The target is a 2-oxoacid dehydrogenase acyltransferase catalytic domain-containing protein from Rhabditida.

Target sequence: MLKEDKMIPISSYARTMVTSMTESLKIPRFGFCDEVNFDRIMTMRVELKKFEVTHSVRMSFMPIIIKAVSLALKKFPKLNAVMDKNVENVICKASHNISIAMDTPEGLVVPNIKHCEQLTLWEIAAELNRLQEAGSKMQIDPEDLKDGTFTLSNVGMIGGTYLVPVIMPPQLAIGAIGQISKLPRFDRQGNVCAASVVKFSWAADHRVIDGATVARFSNQVKRYLENPSNMIADLR

Starting nanobody, numbered sequentially along the chain: QVQLQESGGGLVQAGGSLRLSCVASGRTFSNSLMVWFRQAPGKERKFVAAILLTGTLYAESVKGRFTISRDNAKNTVHLQMNSLKPEDTAVYYCHSVILAYLIEYWGKGTQVTVSS

All structures and substitution effects described here come from computational prediction, not measurement.

## Variant 1: T54D+A100P+Y101L+L102V

Binder T54 grazes target I10, and A100 rests against target D103. Y101 lies against target N154, V155 and I158, while L102 sits among target M21, A101, L108 and I174 and pairs its backbone with target V166.

The variant is predicted to be a weaker binder than the starting design, which remains the reference. It has no reliable docked arrangement. Shrinking two neighboring CDR3 side chains may cost hydrophobic packing, though the proline or aspartate could also contribute.

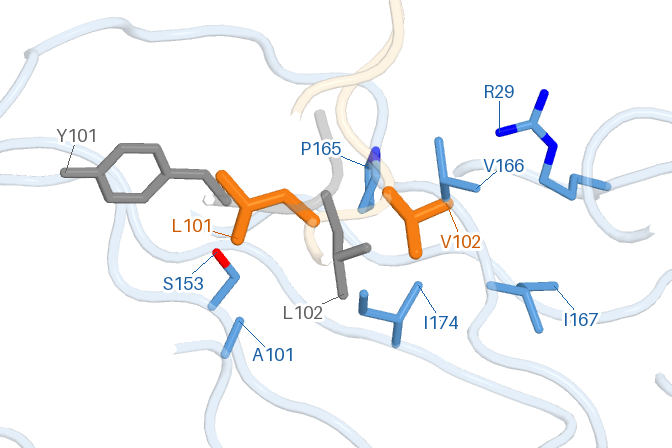
L102V and Y101L laid onto the earlier design's pose near target A101, S153, V166 and I174, with old side chains gray, new ones orange and target residues blue. Here and below, any dashes link polar atoms that lie close in one sampled model; the text follows the consensus of the predictions, so the two can differ.

## Variant 2: L99P+A100Q+Y101F+E104Q

Let's talk about changing binder A100 and Y101 together with L99, which touches target M17 and M21, and E104, which forms a salt bridge with target R29.

The combination hurts predicted binding, and the nanobody cannot be placed with confidence. Proline removes a backbone NH and restricts loop shape, so L99P is a plausible but unproven cause.

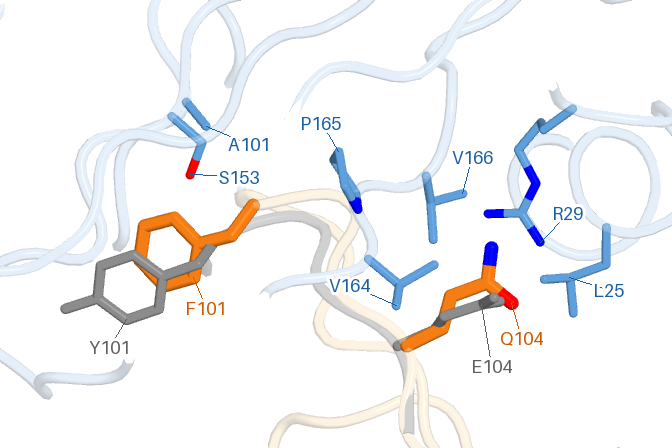
Y101F and E104Q laid onto the earlier design's pose, with target R29, S153, V164 and V166.

## Variant 3: T54G+G55A

In CDR2, T54 only brushes target I10, and G55 has no lasting contact.

With T54G+G55A on the binder, predicted binding is up, and this becomes the reference. G54 makes no steady contact, but A55 meets target A14 and R15, and binder L53 picks up target Y13. The added methyl probably fills a small space against the helix, while glycine may let the turn adjust. Their contributions cannot be separated.

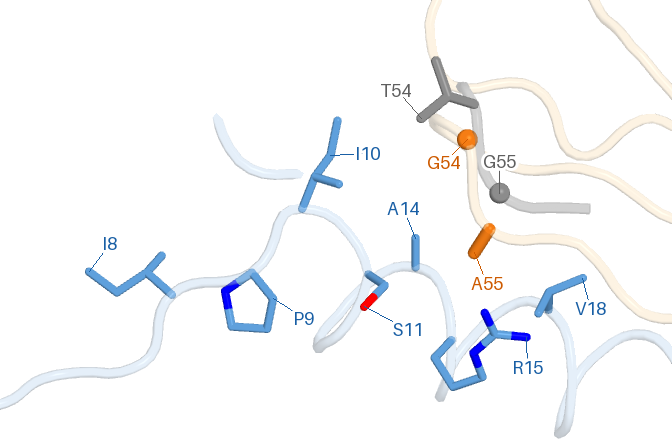
G55A and T54G beside target I10, A14, R15 and V18.

## Variant 4: F29L+A100T

In the reference, binder F29 has no consistent partner on the target, and A100 touches target D103.

The predicted effect on target engagement is a reduction, so neither substitution is kept. L29 also lacks steady contact and T100 still touches target D103, so the contacts do not explain the loss.

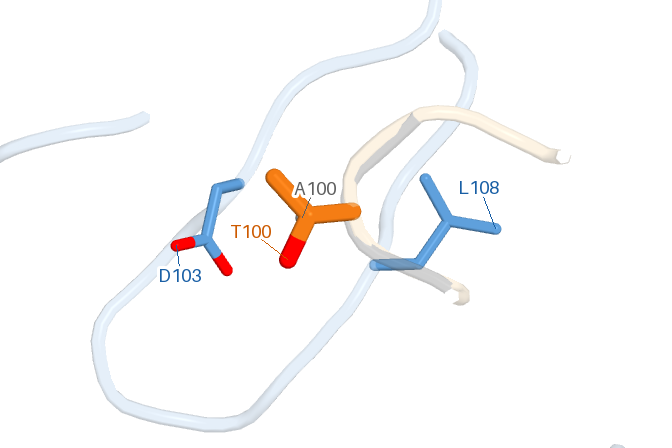
A100T with target D103 and L108.

## Variant 5: R27M+L52M+A55V+I103F

Binder R27 touches target I158, L52 covers target A14, M17 and V18, and A55 meets target A14 and R15. I103 nestles against target V155, L163 and P165.

This variant behaves as a severely compromised binder in the prediction, with no dependable pose. Valine and phenylalanine both add bulk where smaller residues already fit, so crowding is a reasonable guess.

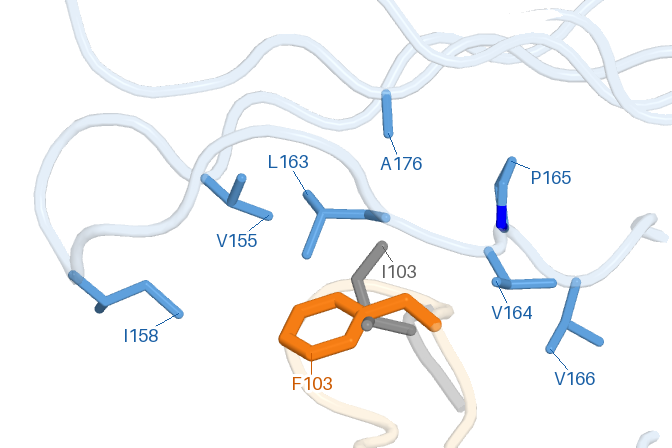
I103F among target V155, I158, L163 and P165.

## Variant 6: E104Q

Let's take E104Q alone. Besides its salt bridge with target R29, binder E104 lies against target V164 and V166 and shares a backbone hydrogen bond with V164.

The substitution leaves predicted binding about the same, and the reference keeps glutamate. Q104 preserves the packing and backbone pairing, and hydrogen bonds to target R29 and the backbone of P165. The negative charge therefore seems dispensable when a neutral polar group replaces it.

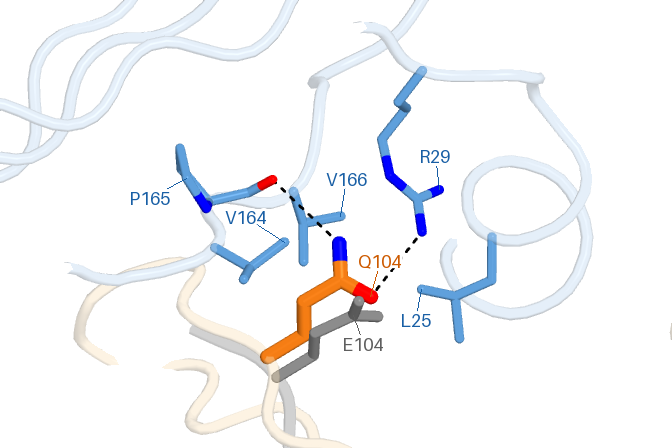
E104Q with target R29, V164, P165 and V166.

## Variant 7: L99P+Y101F

Binder L99 now contacts target M17 and L108. Y101 leans on target N154, V155 and I158, and its backbone hydrogen bonds to target S153.

With this pair on the binder, predicted binding is sharply down, and no convincing complex emerges. Phenylalanine retains the ring and backbone of tyrosine, so loop distortion by proline is the likelier explanation. Variant 2, which contains the same pair, also loses its pose.

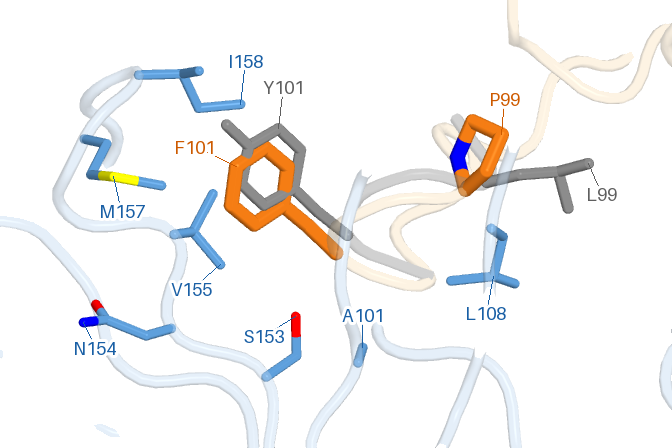
Y101F and L99P with target L108, S153, N154, V155 and I158.

## Variant 8: L52F+L53P+L57N+I103L

Three CDR2 leucines line the target helix: L52 at target A14, M17 and V18, L53 at target Y13 and A14, and L57 at target V18 and T22. Binder I103 contacts target V155, L163 and P165.

Modelled target engagement is greatly reduced, and the binding geometry is uncertain. Changing all three leucines may spoil the fit to the helix, but the altered branching at binder position 103 could matter too.

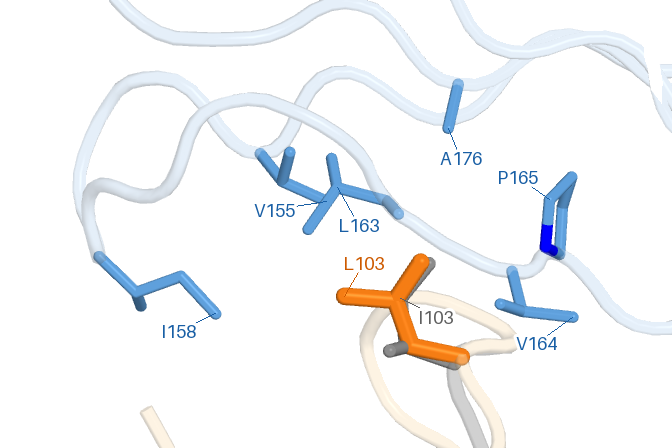
I103L near target V155, L163, P165 and A176.

## Variant 9: L102W

Binder L102 occupies a hydrophobic pocket formed by target M21, A101, L108, M168 and I174, with its backbone bonded to target V166.

Variant L102W is predicted to be a far poorer binder, without a trustworthy pose. Here one substitution accounts for the whole loss. The indole is probably too large for the pocket, and forcing it in could also break the backbone pairing.

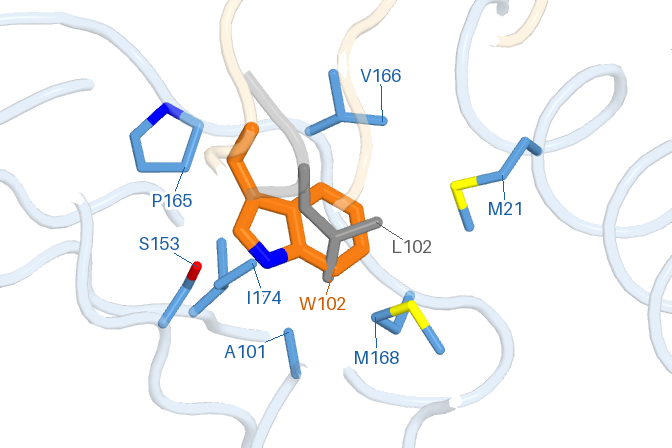
L102W with target M21, A101, V166, M168 and I174.

## Variant 10: E104S

Let's talk about serine in place of binder E104, which pairs with the charge of target R29 and rests on target V164 and V166.

It helps predicted binding greatly, and the variant becomes the reference. S104 hydrogen bonds to target R29, keeps the backbone pairing with V164, and adds a side-chain hydrogen bond to that same backbone. Binder F47 gains target K26, while L99 loses target L108 and I103 loses target P165.

Since glutamine makes little difference, charge removal alone is an unlikely explanation. A short side chain that holds its hydroxyl close to the target backbone probably fits better.

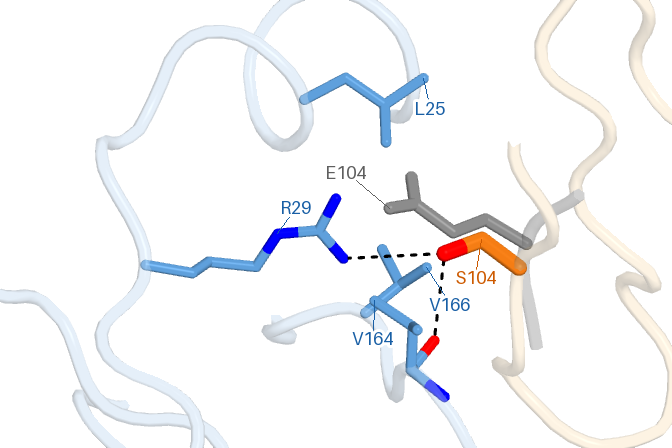
E104S with target L25, R29, V164 and V166.

## Variant 11: L53Q+A100K+Y101F+S104Q

Binder L53 touches target A14, A100 touches target D103, and Y101 covers target V155 and I158. S104 hydrogen bonds to target R29 and V164.

With these four on the binder, predicted binding is down against the reference. Q53 only skims the target, K100 meets target D103 without a salt bridge, and F101 keeps the tyrosine's contacts. Q104 still bonds to target R29, but its side chain reaches the backbone of target P165 instead of V164. Given variants 6 and 10, losing serine likely explains at least part of the drop.

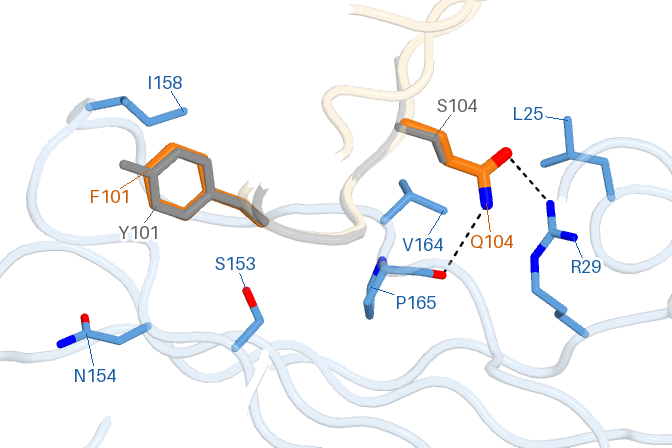
Y101F and S104Q with target R29, S153, I158, V164 and P165.

## Variant 12: A100S+L102S+I103F+S104T

Binder A100 sits by target D103, L102 fills the hydrophobic pocket, I103 contacts target V155 and L163, and S104 bonds to target R29 and V164.

The computed effect on target engagement is a large reduction, with no well-defined pose. Serine at 102 would leave the pocket underfilled and put a hydroxyl among nonpolar groups. I103F, also present in variant 5, may add to the damage.

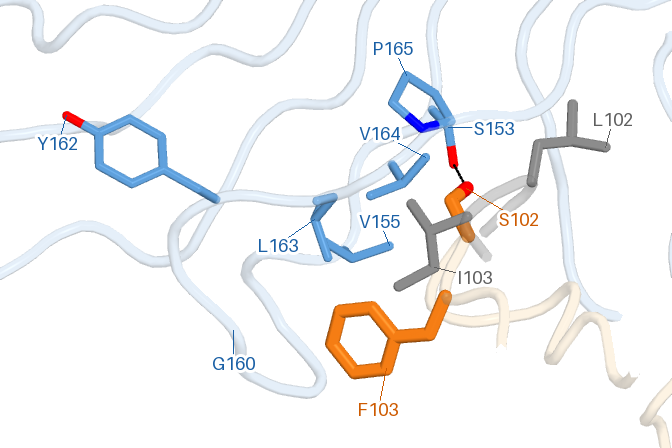
L102S and I103F with target S153, V155, L163 and P165.

## Variant 13: L52M+Y101K+L102Q+Y105R

Binder L52 rests on target A14 and M17, Y101 on target V155 and I158, and L102 in its pocket. Y105 lightly touches target L163.

This variant behaves as a much weaker binder in the prediction, and its contacts cannot be read reliably. Putting charged or polar side chains against three largely nonpolar patches probably costs desolvation energy with little in return.

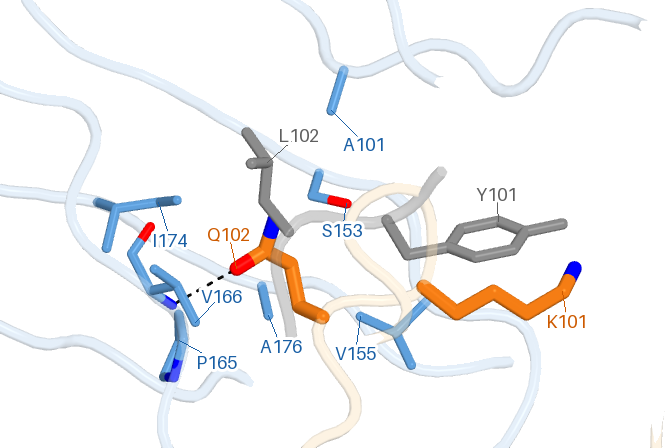
L102Q and Y101K with target A101, V155, V166 and I174.

## Variant 14: H95Y+L99H+A100P+L102S

Let's look at another set of CDR3 substitutions. Binder H95 contacts target L25, L99 contacts target M17 and M21, A100 meets target D103, and L102 occupies the pocket.

The set badly hurts predicted binding and leaves no credible pose. Every variant that replaces L102 loses ground, which points toward the serine, although the other three changes may also disturb the loop.

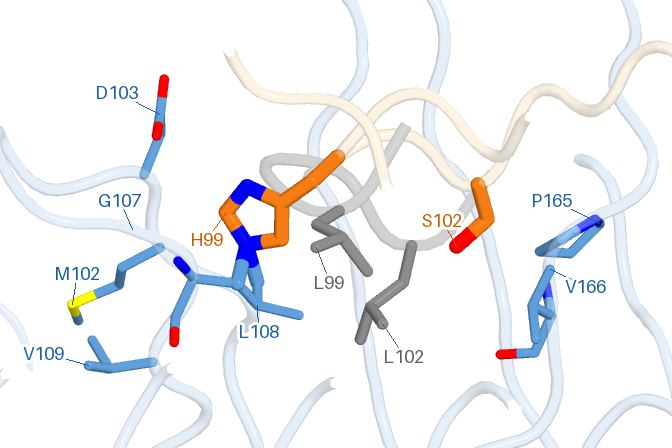
L102S and L99H with target D103, L108, P165 and V166.

## Variant 15: N31K+T56Y+L57R+L99V

Binder N31 has no stable target contact, and the backbone of T56 hydrogen bonds to target R15. L57 touches target T22, and L99 touches target M17 and M21.

With these on the binder, predicted binding is up, and all four are carried forward. R57 runs along target V18, hydrogen bonds to T22 and the backbone of T19, and forms a salt bridge with E23, although it also approaches the positive charge of target K26. V99 meets target M17 and L108, Y56 just grazes target V18, and K31 has no steady partner. Binder L52 also regains target V18.

The arginine's polar network is the most plausible source of the gain, but no variant tests it alone.

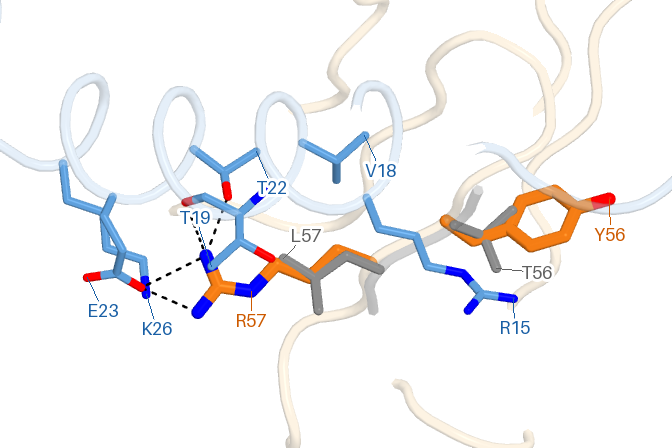
L57R and T56Y with target V18, T19, T22, E23 and K26.

## What the predictions favor

The best design overall is variant 15, which carries N31K+T54G+G55A+T56Y+L57R+L99V+E104S. It is predicted to bind far better than the starting nanobody, and its interface is modelled with confidence.

Final sequence: QVQLQESGGGLVQAGGSLRLSCVASGRTFSKSLMVWFRQAPGKERKFVAAILLGAYRYAESVKGRFTISRDNAKNTVHLQMNSLKPEDTAVYYCHSVIVAYLISYWGKGTQVTVSS

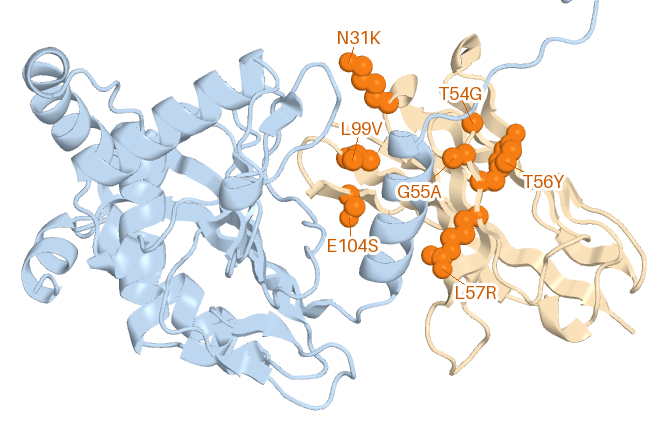
The whole final complex, with the target pale blue, the binder pale orange and side chains that differ from the start as orange spheres.

The predictions favor a hydrophobic CDR3 core held by backbone hydrogen bonds to target S153, V164 and V166. On the binder, that means an aromatic residue at 101, leucine in the pocket at 102 and isoleucine at 103. At 104, they prefer a small hydrogen-bonding serine to glutamate or glutamine. The evidence is firmest at 102 and 104, where single substitutions were tested.

Along the target helix, the favored binder keeps nonpolar contacts through L33, F37, F47, L52, L53 and V97. It also has glycine and alanine at 54 and 55, arginine at 57 reaching target E23, and an aliphatic residue at 99, though these preferences come from combined substitutions.

The clearest thing to avoid is tryptophan at binder position 102. Smaller or polar residues there, proline at 53, 99 or 100, and phenylalanine at 103 are also suspect, since they appear only in combinations predicted to weaken binding.